The surface in question belongs to a SPOR domain-containing protein from Chromobacteriaceae. Our binder, a nanobody, covers one face of a helix and reaches across to the neighbouring loop and strands, meeting both charged and nonpolar side chains.

Here is the target: MYLQLGAFQNQDDADNLKAKLALLGVEAKIQSISVPDKGMVHRVRVGPLNRQDDVDRMRAQLRQDGVNAVVVKAE

And here is the starting nanobody: QVQLQESGGGLVQAGGSLRLSCAVSGIIVSLYAMYWYRQAPGKQRELVAIILRDGSTNYADSAKGRFTISRDNTKNTVYLQMDNLKPEDTAVYYCNAVRGSDDYWGQGTQVTVSS

Folding the sequences together gives this model.
């Protein structure tokens, strides 16, 4: 499981969110994909998280820092 | 063949200074967000400093006011100037280059601060 914290057409916005998360002690990765009719999209994700307890803890931590996360499959 | 090679670590007395270098080949550093991380024995790896592509910089609270990240695009090299060093700064320091899904790491350089 992964947590997705944002998806951006502008790569700088994705890099900036990754940097913000790093300053909060959260190591995120950026996945860049081509989306029909939108072009390149840069998704900022944390994971893999293998346990539901780890997912719940990370979501709670991110929410305290004002960051909403959506649970997604790898892809 | 991307390579990030850190250097400039060593043994230094508390209150002293060191400048770390990250010499990069295989990519152009100005196209990447560049990070310094550190990891002390038995601890989680932690962020130290960031320089973004536009040249803007950010620092962890532990580094603010003491450390300065910079980059020299003509030498394809990133630096971490560390001043007023403390024993708690003792760690292996890693350089990290990020651009979208590209995520490259160096092997690290040891910094040891004695009291």
């Amino acid at each position: 499981m992964y947590l997705q914290l944002g998806a951006f057409q502008n790569q700088d916005d994705a890099d900036n969110l990754k940097a913000k998360l790093a300053l909060l002690g959260v190591e995120a990765k950026i996945q860049s994909i081509s989306v029909p009719d939108k072009g390149m999209v840069h998704r900022v994700r944390v994971g893999p998280l293998n346990r539901q307890d780890d997912v719940d803890r990370m979501r709670a931590q991110l929410r305290q820092d004002g960051v909403n996360a959506v649970v997604v499959k790898a892809e | 063949q991307v390579q990030l090679q850190e250097s400039g670590g060593g043994l230094v007395q508390a209150g002293g200074s060191l400048r770390l270098s990250c010499a990069v080949s295989g990519i152009i550093v100005s196209l990447y967000a560049m990070y310094w991380y550190r990891q002390a024995p038995g601890k989680q790896r932690e962020l130290v400093a960031i320089i973004l592509r536009d040249g803007s910089t950010n620092y962890a609270d532990s580094a603010k006011g003491r450390f300065t990240i910079s980059r020299d695009n003509t030498k394809n090299t990133v630096y971490l100037q560390m001043d007023n060093l403390k024993p708690e700064d003792t760690a292996v320091y890693y350089c990290n280059a990020v651009r979208g899904s590209d995520d490259y790491w160096g092997q690290g350089t040891q910094v040891t601060v004695s009291s």

Residues are numbered sequentially along each chain, with no antibody numbering scheme. Every structure and every verdict on binding here is computed, and none is measured.

The target helix presents A19, A22 and L23, a nonpolar patch covered by the binder's L47, I50 and N58. Binder R53 forms a salt bridge with target D12, while binder R45 and Y37 meet target E27 in the loop. We compare each mutant with the best design so far, which we call the template.

## Y59→W and G100→I

Binder Y59, in CDR2, grazes target L23, and G100, in CDR3, lies loosely against target Q11, D15, I30 and S32. We enlarge both, with Y59→W and G100→I. Predicted affinity is far lower, and no reliable pose emerges. Added bulk at either site could be responsible.

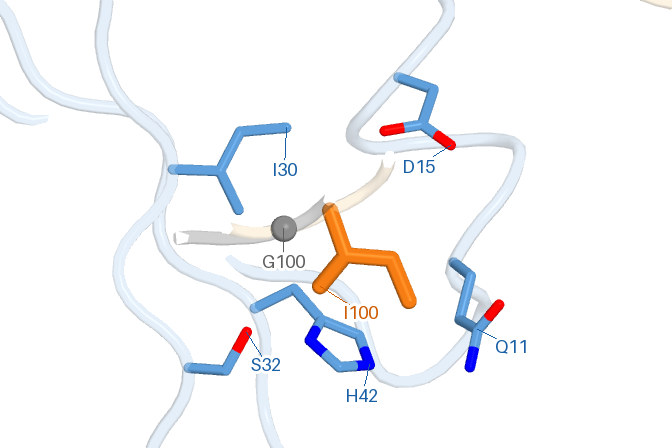
G100→I beside target Q11, D15, I30, S32 and H42, with the old side chain gray, the new one orange and the target's residues blue. Each close-up shows one of several predicted models, with close polar atoms joined by dashes; a bond that most other predictions lack is treated as absent in the text.

## V98→D and G100→L

Binder V98, in CDR3, rests against target K18. This mutant combines V98→D with G100→L, replacing the loosely held glycine. It is a poorer predicted binder, with no dependable placement on the target. An aspartate near a lysine looks attractive on paper, but proximity does not guarantee a salt bridge, and the leucine may be a problem too.

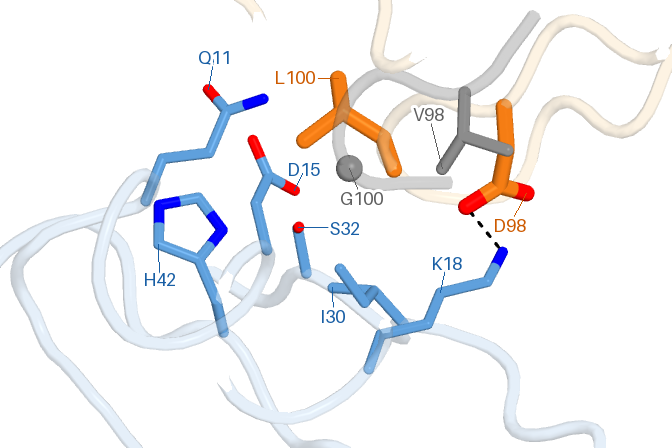
G100→L and V98→D with target Q11, D15, K18, I30, S32 and H42.

## I50→V and V98→Q

Binder I50, in CDR2, covers target A19 and L23. I50→V shortens it by one carbon, while V98→Q puts an amide beside target K18. The pair is predicted to impair binding, and the pose becomes uncertain. Thinner nonpolar packing or the longer polar side chain could each contribute.

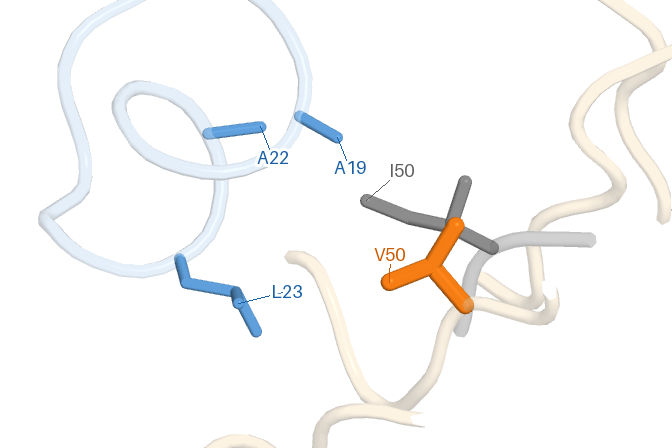
I50→V with target A19, A22 and L23.

## R53→H and S101→H

R53→H replaces the binder's salt-bridge partner for target D12, and S101→H replaces a serine that brushes target I30 and S32. The changes are predicted to be tolerated, with about the same standing, so the template stays. H53 lies against D12 and D15 and hydrogen-bonds to D15, which may make up for the lost salt bridge. H101 remains peripheral.

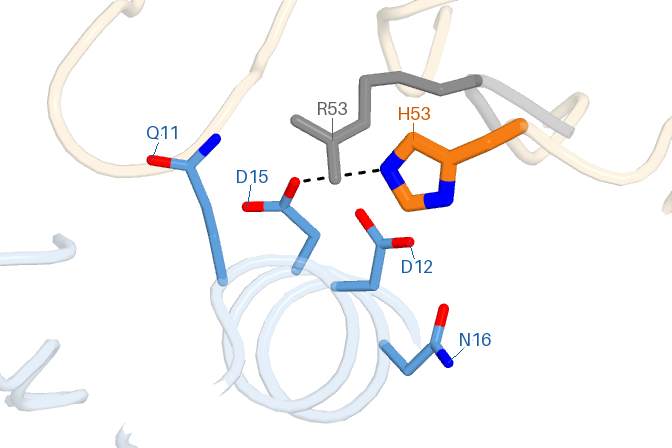
R53→H with target Q11, D12, D15 and N16.

## N58→F and G100→A

Binder N58, in CDR2, is a polar residue lying against target L23. We make N58→F and add a methyl group in CDR3 with G100→A. Predicted affinity is higher, and this mutant becomes the template.

F58 keeps the L23 contact, now with an aromatic ring that should suit a leucine better than an amide does. A100 settles against target Q11, and its backbone hydrogen-bonds to D15. Both look useful, though this mutant cannot divide the credit.

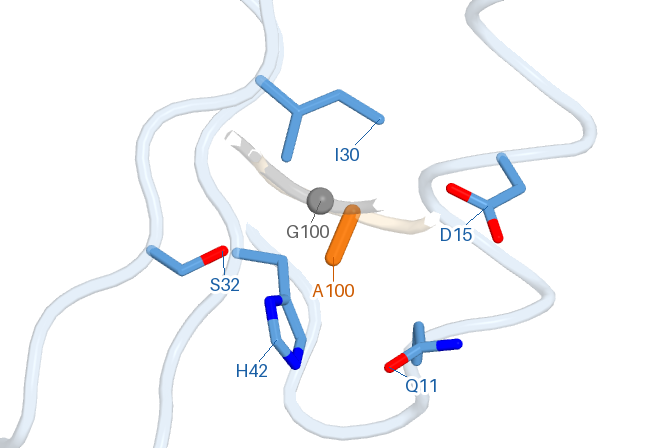
G100→A with target Q11, D15, I30, S32 and H42.

## Y35→G and R53→S

In the template, binder Y35 of CDR1 covers target A19 and A22 and hydrogen-bonds to the A19 backbone, while R53 pairs with target D12. With Y35→G and R53→S, we expect a much weaker binder. No convincing complex is found, plausibly because an aromatic contact, a hydrogen bond and a charge pair are removed together.

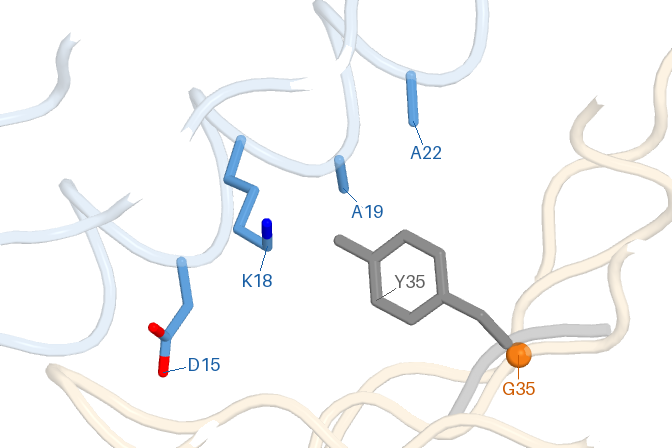
Y35→G, laid onto the earlier design's pose, with target D15, K18, A19 and A22.

## R99→N

Binder R99, in CDR3, makes only light contact with target Q11 and D15. The single change R99→N is predicted to be severely damaging, and the binder has no settled pose. The light contacts hardly prepare us for that. This end of the helix is acidic, however, so arginine's positive charge and reach may matter more than the template's structure suggests.

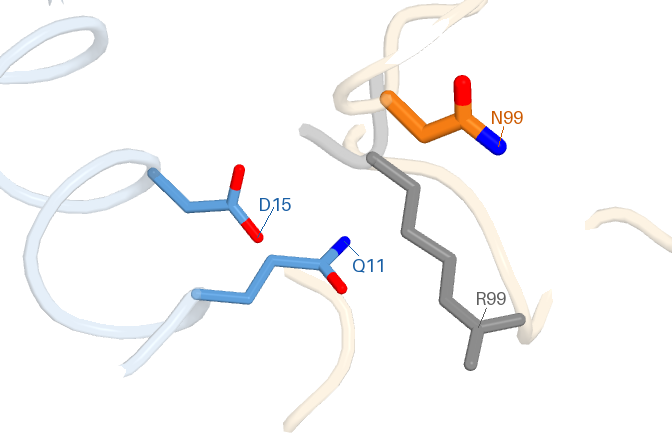
R99→N with target Q11 and D15.

## L52→F

Binder L52, in CDR2, skims target N16 and A19, and L52→F gives it a larger side chain. Predicted affinity is lower. F52 does sit more firmly against A19, but binder Y35 loses its hydrogen bond to the A19 backbone and I50 loses contact with target L23. The ring probably gains its own contact by unsettling its neighbours.

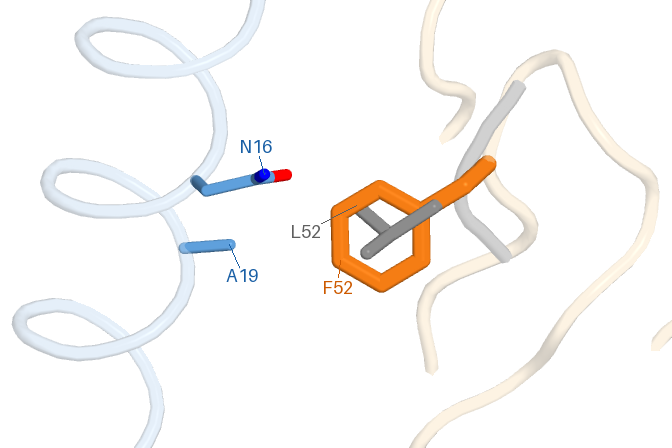
L52→F with target N16 and A19.

## A100→G and S101→D

A100→G removes the methyl that meets target Q11, and S101→D puts a charge at the binder's light contact with target I30 and S32. This mutant is expected to be a weaker binder. G100 keeps the backbone hydrogen bond to D15 but loses the Q11 packing, while D101 moves against S32. That fits a useful role for a side chain at 100, although the new charge may also cost something.

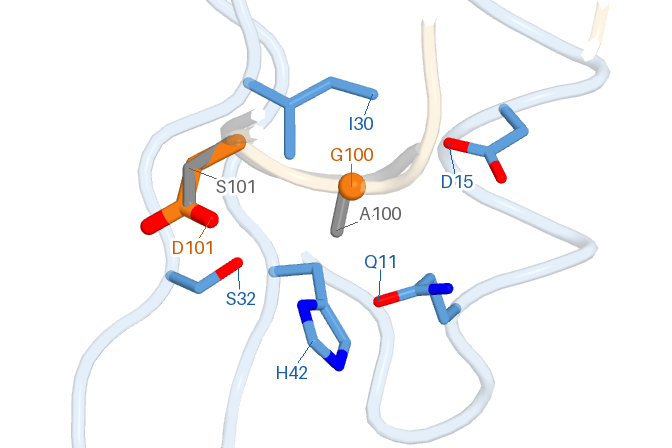
A100→G and S101→D with target Q11, D15, I30, S32 and H42.

## F58→M and V98→W

F58→M puts a flexible chain in place of the ring on target L23, and V98→W replaces the valine beside target K18 with an indole. Together they are predicted to impair binding greatly, leaving no trustworthy pose. Tryptophan may crowd the site, and methionine may cover L23 less well.

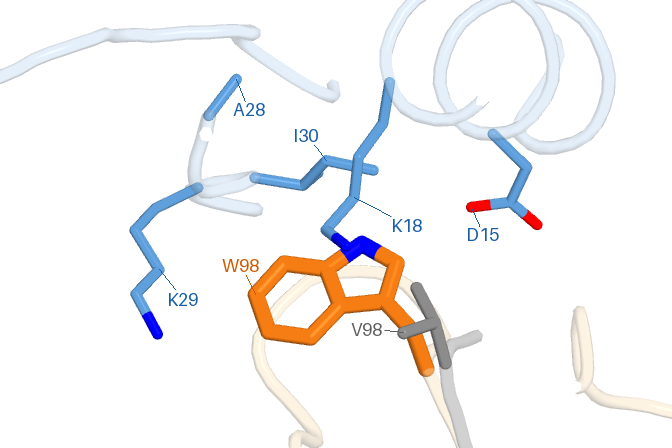
V98→W with target D15, K18, A28, K29 and I30.

## V98→A and A100→V

Here V98→A trims the residue against target K18, while A100→V enlarges the one that meets target Q11 and D15. The combination is predicted to be advantageous, and we adopt it as the template.

V100 keeps the Q11 contact and the backbone hydrogen bond to D15, and now also reaches target H42. A98 only brushes K18, and binder Y35 loses its hydrogen bond to A19. Moving bulk from 98 to 100 may let CDR3 fit more closely, but either change could be driving the gain.

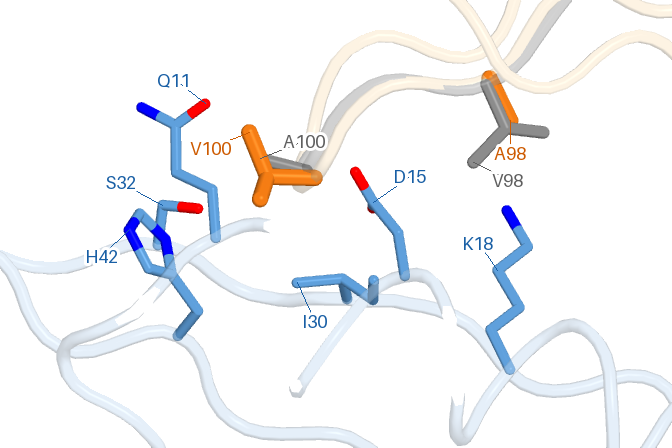
A100→V and V98→A with target Q11, D15, K18, I30, S32 and H42.

## Y35→R and Y59→T

Binder Y35 still rests on target A19, and Y59 sits at the fringe of target L23. We replace both rings, with Y35→R and Y59→T. The result is a far poorer predicted binder whose position cannot be pinned down. Arginine seems ill suited to an alanine surface near target K18, though losing Y59 could matter as well.

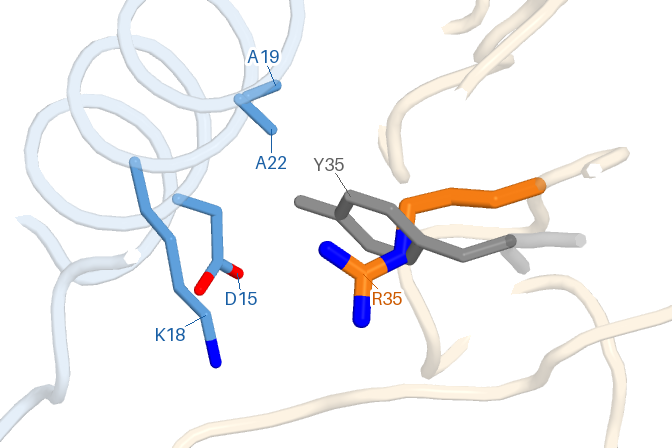
Y35→R with target D15, K18, A19 and A22.

## V100→I

Binder V100 contacts target Q11 and H42, with its backbone bonded to D15. V100→I adds one carbon, and predicted affinity is lower. I100 keeps all those contacts, and binder Y35 even regains target A22, so the contacts do not explain the loss. A size limit is a reasonable inference, consistent with the earlier mutants carrying isoleucine or leucine here.

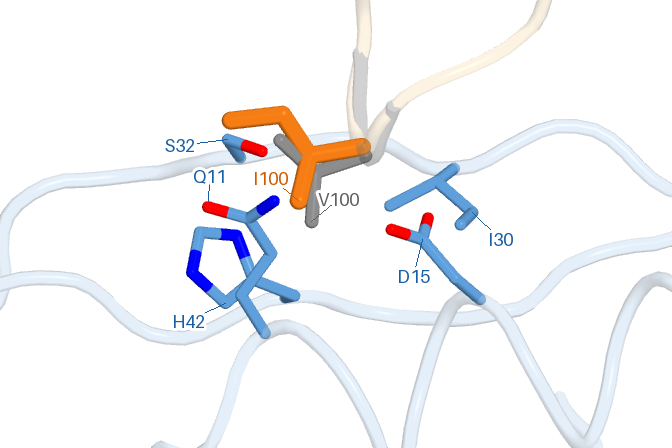
V100→I with target Q11, D15, I30, S32 and H42.

## M34→F

Binder M34, in CDR1, has no persistent contact with the target. M34→F is predicted to improve binding, and it joins the template. F34 makes no steady contact either, but its neighbour Y35 recovers both the hydrogen bond to the A19 backbone and the packing against A22. This position usually points into a nanobody's core, so the ring may help by positioning Y35 from behind.

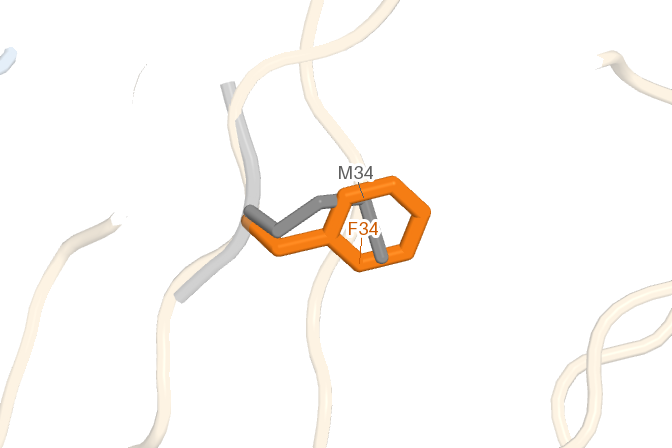
M34→F, with no target residue close enough to be drawn.

## Y59→M and S101→N

Y59→M and S101→N alter two of the binder's marginal contacts, with target L23 and with target I30 and S32, respectively. Predicted affinity is much lower. M59 still grazes L23, while N101 rests against S32 and hydrogen-bonds to its backbone, so the contacts offer no explanation. Every mutant replacing Y59 has fared very poorly in the predictions, suggesting a structural role, but each carried a second change.

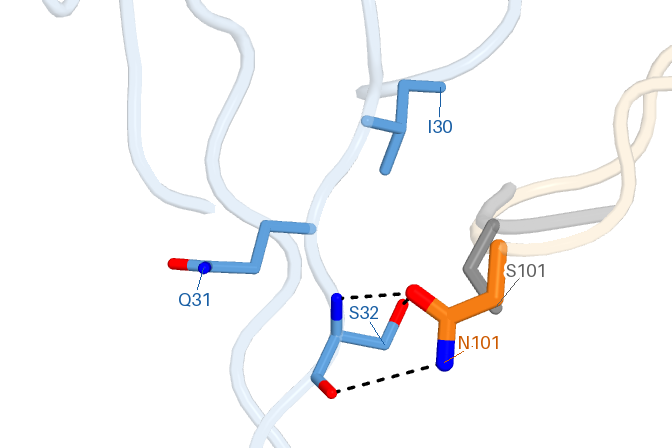
S101→N with target I30, Q31 and S32.

## A33→S

Binder A33, in CDR1, makes no lasting contact with the target, and A33→S adds a hydroxyl to it. Predicted affinity is essentially unchanged, and we keep the template. S33 also stays clear of the target, so the small polar group probably has little to gain or disturb.

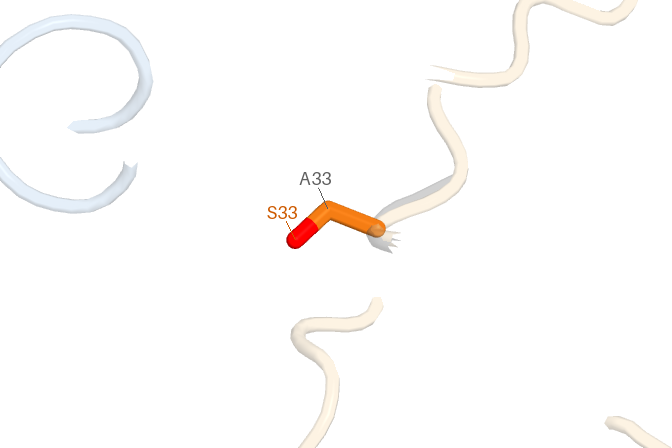
A33→S, with no target residue near enough to be shown.

## Y35→R and F58→I

Binder Y35 covers target A19 and A22 and bonds to the A19 backbone, while F58 lies against target L23. Y35→R with F58→I is predicted to be highly damaging, and no credible pose remains. Both rings leave the nonpolar patch at once. Y35 has never been changed alone, but the large predicted loss whenever it is replaced suggests that it is an anchor.

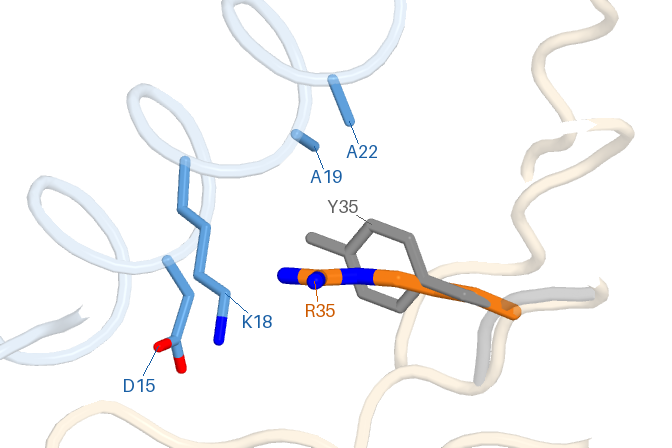
Y35→R, laid onto the earlier design's pose, with target D15, K18, A19 and A22.

## What this target asks of a binder

The best design overall carries M34→F, N58→F, V98→A and G100→V: QVQLQESGGGLVQAGGSLRLSCAVSGIIVSLYAFYWYRQAPGKQRELVAIILRDGSTFYADSAKGRFTISRDNTKNTVYLQMDNLKPEDTAVYYCNAARVSDDYWGQGTQVTVSS

It is a far better predicted binder than the starting nanobody, although its modelled interface is only moderately confident.

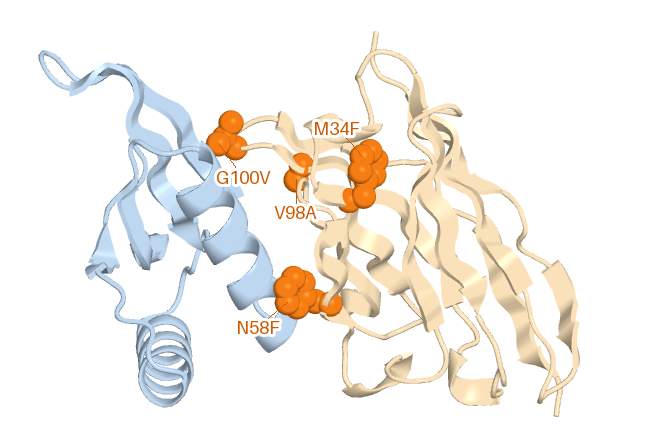
The whole final complex, with the target pale blue, the binder pale orange and the side chains that differ from the start as orange spheres.

The predictions favor nonpolar and aromatic cover for target A19, A22 and L23, supplied by binder Y35, L47, I50 and F58. Y35 also bonds to the helix backbone, apparently helped by F34.

Around that patch, they favor complementary charges. In the final model, binder R99 forms salt bridges with target D12 and D15 and hydrogen-bonds to Q11. Binder R53 also pairs with D12, though a mutant with histidine there holds its ground. Binder R45 and Y37 meet target E27, and binder D103 pairs with target K29, but these positions are untested.

In CDR3, the predictions favor alanine at 98 together with valine at 100, whose side chain meets target Q11 and H42 while its backbone bonds to D15. They argue against asparagine at 99, isoleucine at 100 and phenylalanine at 52. Less certainly, since those changes came in pairs, they discourage replacing Y35 or Y59 and putting polar or bulky residues at 98. An extra contact is worth having only if the rest of the interface still fits.